# Design review: a nanobody against Streptomyces Cas1

The target is Cas1 from Streptomyces, a CRISPR-associated endonuclease, and the sequence used here may cover just one domain.

Target sequence: MGYEGAATRDYFTACGTILGPAWSFTHRRRRPPPDPVNALLSFGYTLLTRDAVAATELAGLDPAVGFLHEIHRGRPSLALDLIEEFRPVVVDHTVIRLCTSGKISPVGFSTDEEGGRGCRMDRDTLRAFLAAHEKRMLTLAHHPNAGRRTSYRTALAVQARHLAAVITGREPAYLPIGWR

Starting nanobody (VHH): QVQLQESGGGLVQAGGSLRLSCAASGRTFLIFYVGWFRKAPGKEREFVAAILLSLDQKYYADSVKGRFAFSRDNAKNTVYLQMNSLKPEDTAVYYCVAGVNPLAVDDDEKEYNYWGQGTQVTVSS

Co-folded model of the target and the binder:
Amino acid sequence: MGYEGAATRDYFTACGTILGPAWSFTHRRRRPPPDPVNALLSFGYTLLTRDAVAATELAGLDPAVGFLHEIHRGRPSLALDLIEEFRPVVVDHTVIRLCTSGKISPVGFSTDEEGGRGCRMDRDTLRAFLAAHEKRMLTLAHHPNAGRRTSYRTALAVQARHLAAVITGREPAYLPIGWR
Amino acid sequence: QVQLQESGGGLVQAGGSLRLSCAASGRTFLIFYVGWFRKAPGKEREFVAAILLSLDQKYYADSVKGRFAFSRDNAKNTVYLQMNSLKPEDTAVYYCVAGVNPLAVDDDEKEYNYWGQGTQVTVSS
């Protein structure tokens, strides 16, 4: 239910305005992503989820047990919960920066040949986005919960350990990161 | 670990159709690519098709393009390969494969970390 309300629509409408008409982005859609921006967002969120699964494993959480339960449902729920506070500052930011800087362009995308509503991304664009995502993950930002500057990847690991401590009763409540 | 289980092979007359299935289990969130390779007697193993899951972006060998098509059921962690207009030269053991590298070269078998046991497809004239 929740994330497609008026605030979510307003956020992505503003993203579309910043990007301009060449990108043809009007709203978030992921099955299949119908335009280049939706394709980049989908790819980026998948990369971030993979990082979050790694972070939860390192924190001593058992994604195999939780993942086996979620295989019946098809998703790694702890990792998905963890990434919610990172999606705008890591993925959305990277997509907007690449698109507005001209480091990628709409010509790196084409219509899916199978009568698809999907959007193909060429190999050079995939490579450029992956590089930008990695650079963003290593970017230092102030981490309020750690009281110092850390990379987004390190912040994800810190939040995974915090979540593990809450689950095991060592800490009373989960404190999500309020990024500025 | 990822495990792959193929099904749907069999005997079919030329011009007919089959649908192969590949069900994935285990740590399936690691997978960026799922694909198919085939091995015919006396031939080297060859690329058939692959899909980059996050984008539903599909790749086909020239010999099957237009005749074979992917679909999938994310809830079941299963991909399907619809094989239409089958020819005797499509006769082979078909292996489901999965790769974890997002920049994998789709037709390079070295890019695929996990392999199924194979399912026989036989196309008679």

Numbering is sequential along each chain and follows no antibody scheme. All structures and outcomes below are computed, and none has been confirmed by experiment.

The site centres on two helical stretches of the target, one bearing A39, F43, T46, L47, R50, V53 and E57, the other R123, L126, R127 and L130. Beside them lie a strand from C119 to M121 and a loop carrying D112 and E114.

In the starting binder, CDR1 lies along the first stretch, with its R27 salt-bridged to target E57. CDR2 reaches the strand, and CDR3 touches both helical stretches. Each variant is compared with the baseline, the best design at that point.

## 1. G26Y/L55Y/D56K

With G26Y/L55Y/D56K, the modelled complex seems more loosely bound. In the baseline, binder L55 in CDR2 rests against target A39, F43 and M121, binder D56 sits near the like-charged target D112, and G26 in CDR1 has no steady contact. The variant cannot be placed reliably. Lysine should relieve the charge repulsion, while tyrosine may crowd the leucine's site, but their effects cannot be separated. The baseline stays.

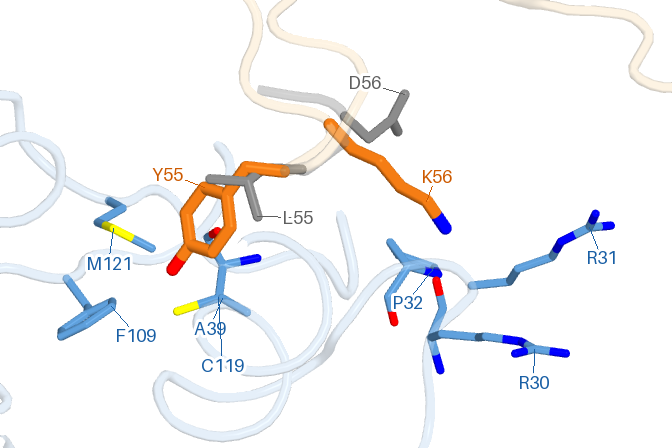
L55Y and D56K are overlaid on the earlier pose near target A39, C119 and M121, with old side chains in gray, new ones in orange and target residues in blue. Here and below, any dashes link polar atoms that lie close in one sampled model; the text counts only contacts that most of the models share.

## 2. L30W

When introduced into this binder, L30W has essentially no predicted effect on binding. L30 in CDR1 only grazes target R50, whereas tryptophan lies against target R50 and V53. The added contact brings no clear benefit, so the substitution is not kept.

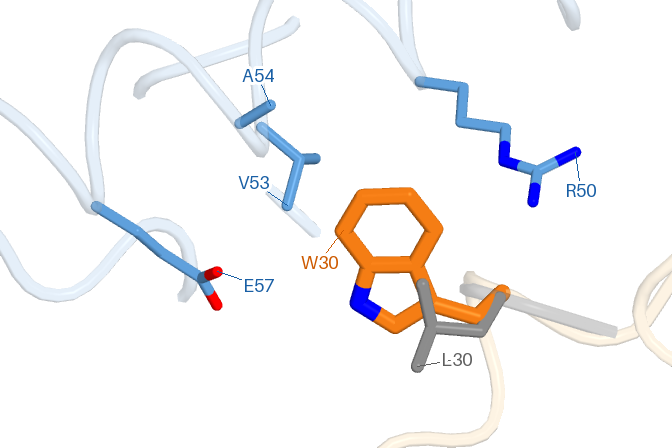
L30W is shown with target R50, V53, A54 and E57.

## 3. F32L

For binding to the target, F32L is predicted to be detrimental. F32 in CDR1 nestles among target F43, T46, L47 and R50, and with leucine the binder's position becomes uncertain. Leucine is still hydrophobic, so the size and flat face of the ring probably matter. F32 stays.

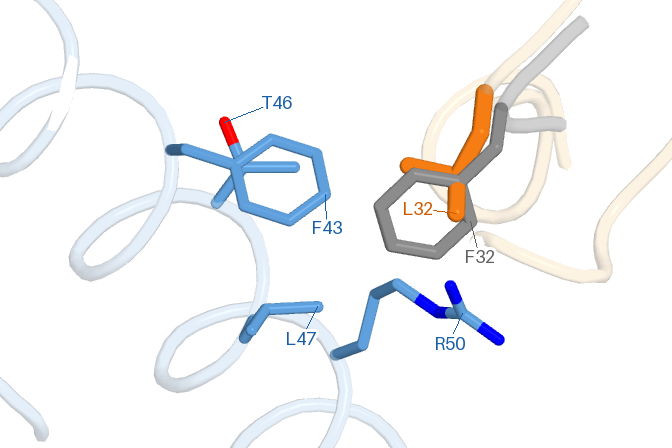
F32L is shown with target F43, T46, L47 and R50.

## 4. G26A/T28L/Y59N

With G26A/T28L/Y59N, the complex is predicted to be far more loosely bound. G26 and T28 in CDR1 have no steady target contacts, and Y59 in CDR2 only brushes target R120, yet the variant has no dependable pose. The contacts do not explain so large a loss, though altered loop shape is a possibility. The baseline is unchanged.

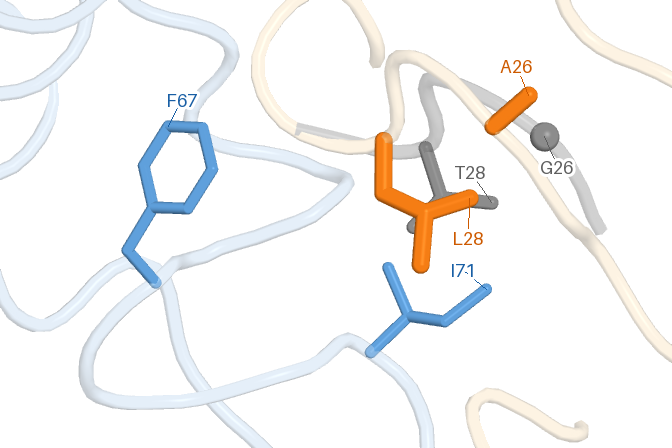
G26A and T28L are shown with target F67 and I71.

## 5. L103A/A104L

Introducing L103A/A104L into CDR3 improves predicted binding. Binder L103 lies against target L126, R127 and L130 and makes a backbone hydrogen bond to target R123, while alanine keeps only the R127 contact. Binder position 104 retains its own backbone bond to target R123.

Elsewhere, binder D106 gains a salt bridge to target R123, and binder L55 loses touch with target F43. The loop may resettle in a way that favors the charge pair, though neither substitution can be credited alone. Both enter the baseline.

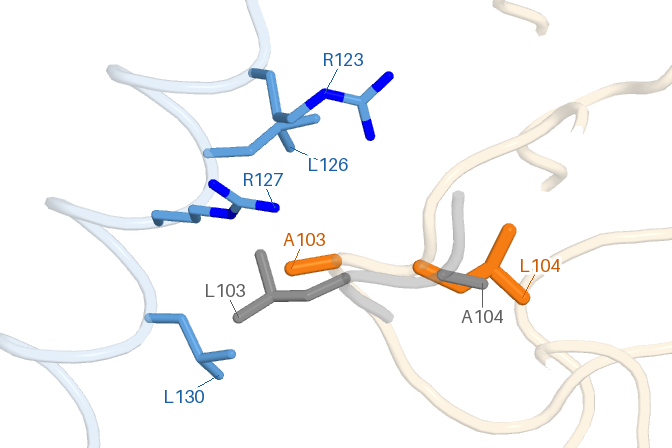
L103A and A104L are shown with target R123, L126, R127 and L130.

## 6. L55S

For predicted binding, L55S is strongly detrimental. Binder L55 sits against target A39 and M121, and the serine variant cannot be positioned with confidence. A short polar side chain probably leaves this hydrophobic patch unfilled. As a single substitution, it shows that position 55 matters in its own right, and leucine stays.

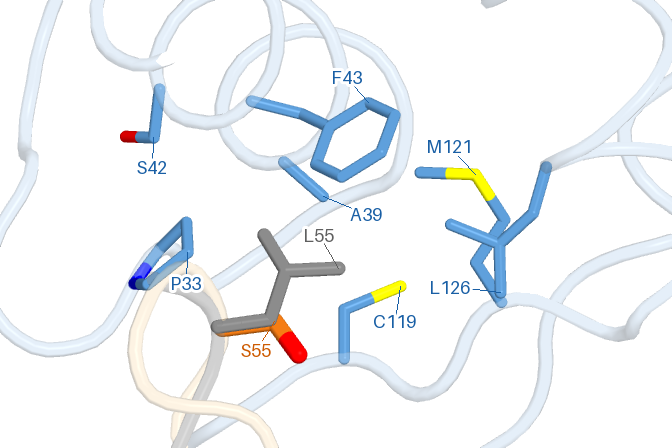
L55S is overlaid on the earlier pose near target A39, S42, F43 and M121.

## 7. F32Y/L55W/Q57E

With F32Y/L55W/Q57E, the modelled complex seems much more loosely bound, and its arrangement is uncertain. Binder F32 gains a hydroxyl near target F43 and L47, and binder L55 becomes much bulkier beside target A39 and M121. Binder Q57, which touches target R120 and M121 and hydrogen-bonds to the M121 backbone, loses its side-chain donor. Any of these could be responsible, and none is kept.

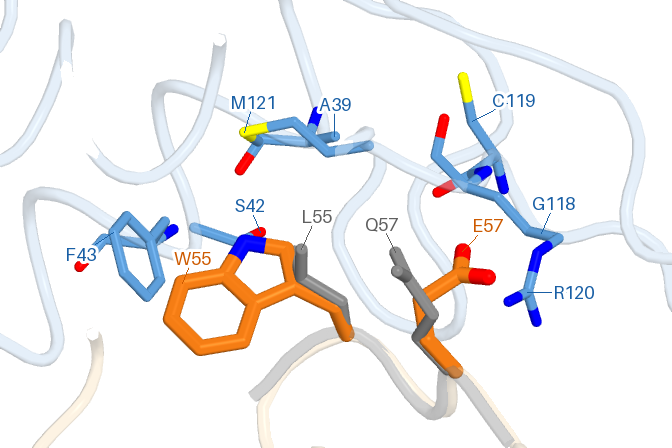
L55W and Q57E are overlaid on the earlier pose near target A39, F43, R120 and M121.

## 8. L55F/L104G

When introduced together, L55F/L104G greatly impairs predicted binding, and no reliable pose emerges. Phenylalanine may fit poorly where binder L55 meets target A39 and M121. Glycine could still make the backbone bond from binder position 104 to target R123, but may leave CDR3 too flexible. Both leucines stay.

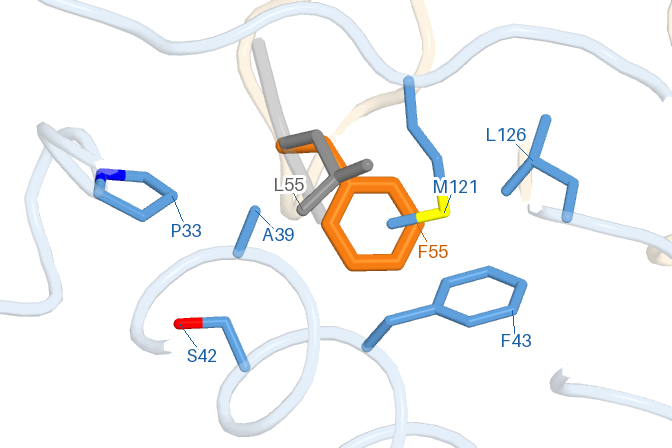
L55F is overlaid on the earlier pose near target A39, F43, M121 and L126.

## 9. S54A/L55W/Y59H

For binding to the target, S54A/L55W/Y59H is computed to be highly detrimental. In the baseline's CDR2, S54 rests on target T46, L55 meets target A39 and M121, and Y59 skims target R120 and L126. The variant's placement is unresolved. Tryptophan is a plausible cause, given the other losses involving position 55, but it is not isolated here. The baseline stands.

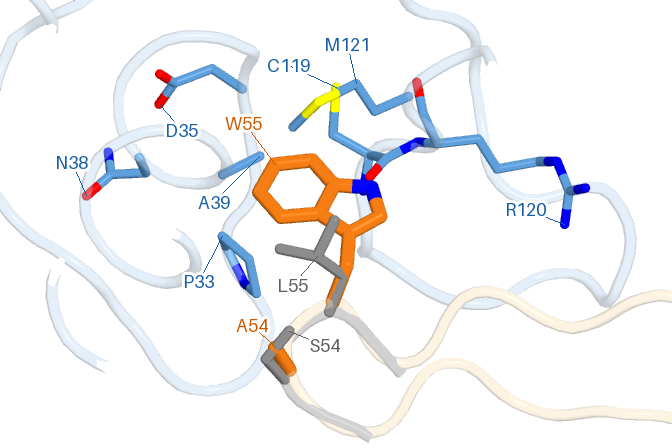
L55W and S54A are overlaid on the earlier pose near target A39, C119, R120 and M121.

## 10. F29Q/A103T

With F29Q/A103T, the complex is expected to be far more loosely bound. F29 in CDR1 covers target V53, and A103 in CDR3 touches target R127. Glutamine gives up a hydrophobic ring, while threonine adds a branch close to the backbone. Without a trustworthy pose, either remains a possible cause, and both are dropped.

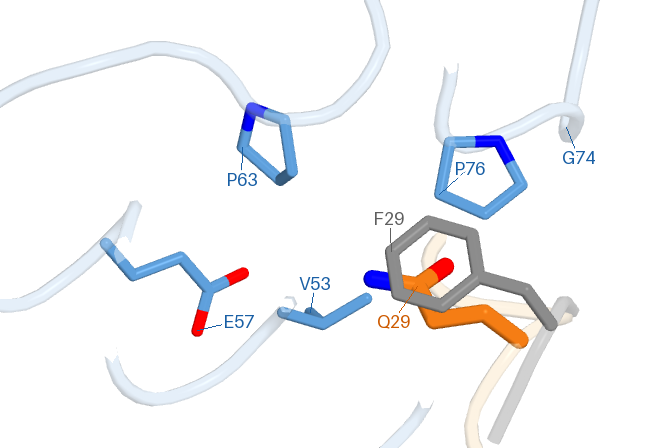
F29Q is overlaid on the earlier pose near target V53, E57 and P63.

## 11. D106E

Introducing D106E improves predicted binding to the target. This CDR3 residue forms a salt bridge with target R123 both before and after, so the contacts alone do not explain the gain. Glutamate carries the same charge on a side chain one methylene longer, which may let it meet the arginine with less strain. E106 joins the baseline.

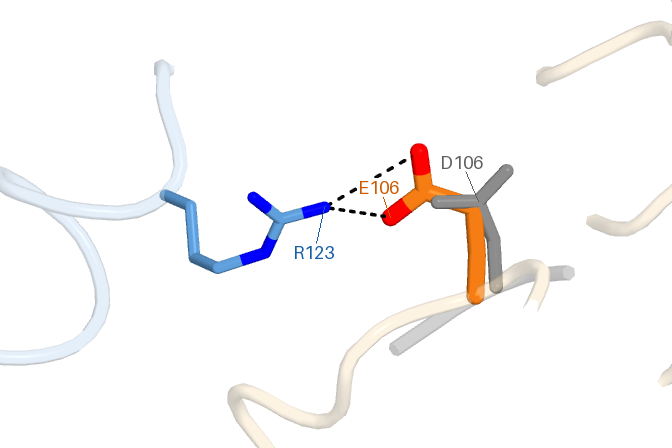
D106E is shown with target R123.

## 12. P102Y

For predicted binding, P102Y is strongly detrimental. P102 in CDR3 sits among target F43, L47 and L130. Tyrosine loses target F43, touches target L47, R50, L130 and H133, and hydrogen-bonds to target R50 and D51.

The pose also shifts. Binder F32 trades target T46 for L130, binder L55 trades target A39 for F43, and binder F29 leaves target R50. The new hydrogen bonds apparently fail to compensate for the disturbed fit, and proline stays.

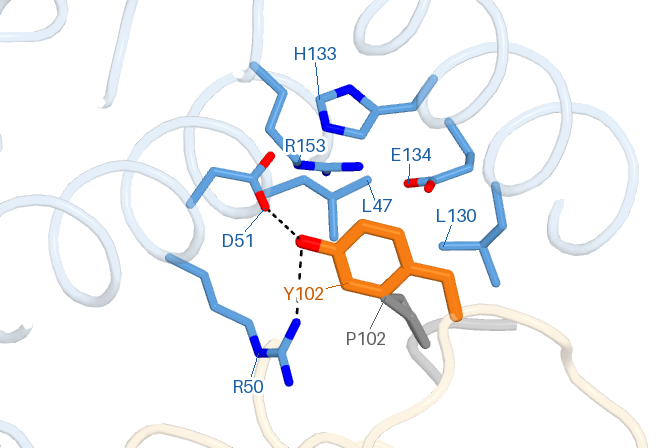
P102Y is shown near target L47, R50, D51, L130 and H133, with the old binder overlaid on the new pose.

## 13. V34M/S54A/K110D

With V34M/S54A/K110D, the modelled complex seems more tightly bound. Binder position 54 rests on target T46 as either serine or alanine, so the hydroxyl appears dispensable. Positions 34 in CDR1 and 110 in CDR3 have no steady target contact before or after.

Binder A103 gains a backbone hydrogen bond to target R127, while binder Q57 loses its packing against target M121. The benefit may be indirect and cannot be assigned to one substitution. All three enter the baseline.

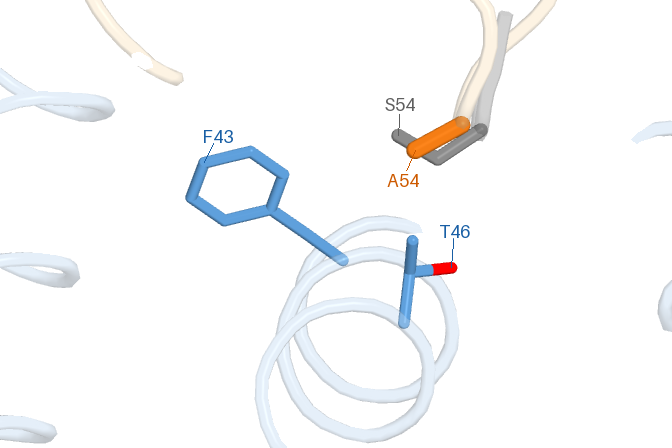
S54A is shown with target F43 and T46.

## 14. G26K/V100D/L104Y

When introduced into this binder, G26K/V100D/L104Y severely impairs predicted binding. Binder position 26 loses a faint contact with target H72, and binder Y104 leans on target R123, which leucine now only grazes. Binder D100 keeps valine's backbone bond to target R50 but gains no salt bridge, so its charge may be poorly accommodated.

Target F43 gains binder L52 and A54 as partners but loses binder P102. Binder L30 also loses its backbone bond to target R50, and binder A103 leaves target L126. These rearrangements may underlie the loss, and the variant is set aside.

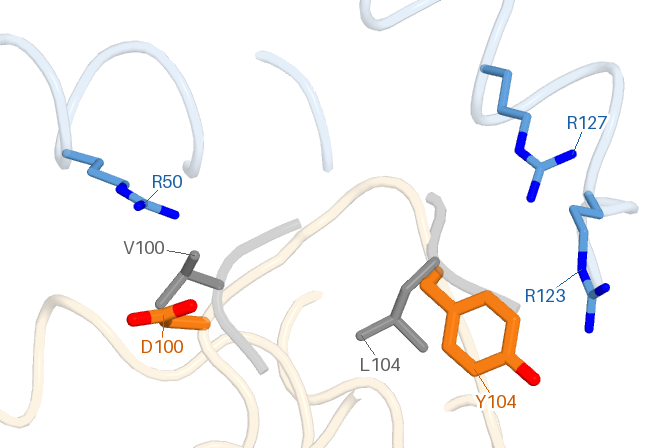
L104Y and V100D are shown with target R50, R123 and R127.

## 15. P102I

For binding to the target, P102I is predicted to be highly detrimental. Isoleucine touches target F43, L47 and L130 just as proline does, and binder Y60 gains a hydrogen bond to target E114. In CDR1, however, F29 leaves target E57, F32 leaves target F43, and L30 loses its backbone bond to target R50. Together with P102Y, this suggests that proline's compact, rigid ring lets the neighboring loop seat properly. P102 stays.

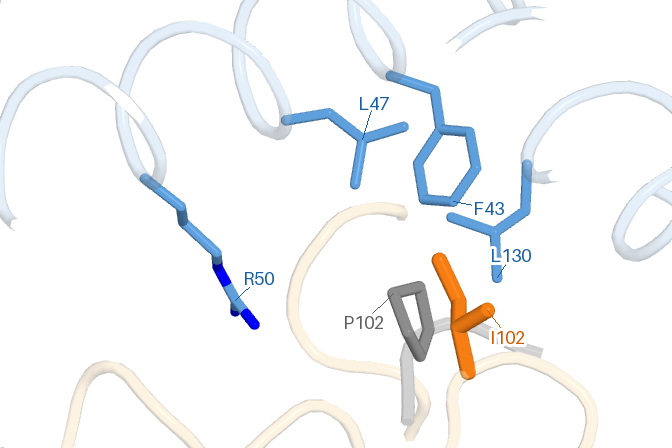
P102I is shown with target F43, L47, R50 and L130.

## 16. A54Y

With A54Y, the computed complex seems far more loosely bound. Binder A54 lies against target T46, and the tyrosine variant has no well-defined placement. Serine and alanine both fit here, so there is probably too little room for a ring. Alanine stays.

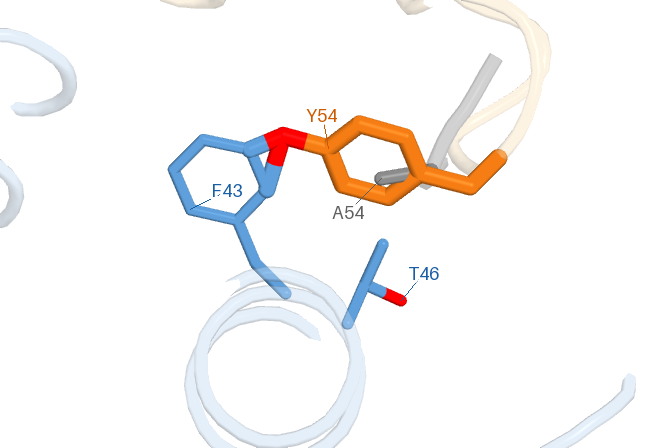
A54Y is shown with target F43 and T46.

## 17. Q57W

Introducing Q57W greatly impairs predicted binding. Binder Q57 lies along target R120 and hydrogen-bonds to the backbone of target M121. Tryptophan bonds to the backbone of target C119 instead and covers the strand from C119 to M121.

Binder Y59 gains contact with target R120, and binder L52 trades target L126 for F43. Binder L55 loses target A39 and M121, suggesting that the large ring dislodges an important neighbor. Q57 stays.

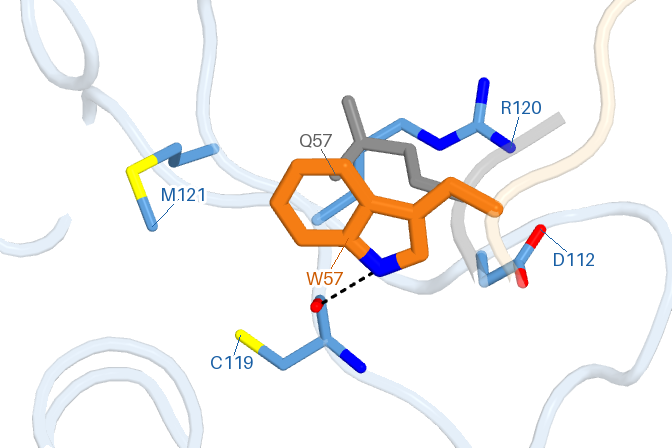
Q57W is shown with target D112, C119, R120 and M121.

## The resulting design

The best design is variant 13, which carries V34M/S54A/L103A/A104L/D106E/K110D relative to the start. It is predicted to bind far better than the starting nanobody, and its interface is modelled with confidence.

Final sequence: QVQLQESGGGLVQAGGSLRLSCAASGRTFLIFYMGWFRKAPGKEREFVAAILLALDQKYYADSVKGRFAFSRDNAKNTVYLQMNSLKPEDTAVYYCVAGVNPALVEDDEDEYNYWGQGTQVTVSS

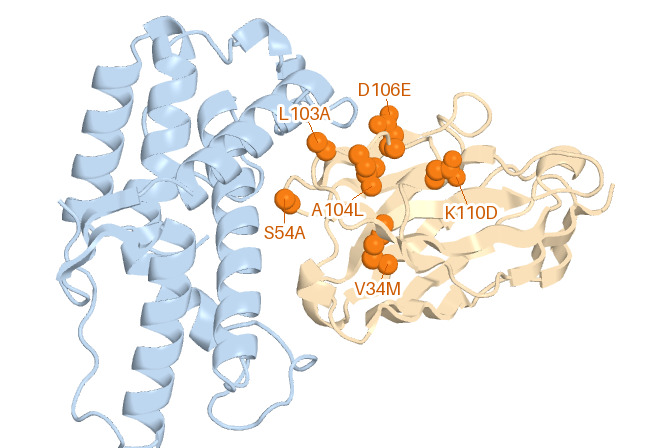
The whole final complex is shown with the target in pale blue, the binder in pale orange and side chains that differ from the start as orange spheres.

## What this target wants from a binder

The predictions favor closely fitted hydrophobic residues at the centre: binder F32 against target F43, T46, L47 and R50, binder P102 against target F43, L47 and L130, and binder L55 against target A39 and M121. Every variant that replaces one of them fares worse, even when the replacement is hydrophobic.

Around this core, they favor a small side chain at binder position 54, glutamine at 57 to bond with the target strand, and glutamate at 106 to pair with target R123. Binder A103 and L104 are supported only as a pair, and M34, A54 and D110 only as a group. The final model also has salt bridges from binder R27 to target E57 and from binder K58 to target E114, neither probed by substitution.

The predictions argue against large rings at binder positions 54, 57 and 102, and probably at 55, where a small polar residue also fares badly. Extra contacts are not worth pursuing when they displace the packing of binder F32, L55 or P102.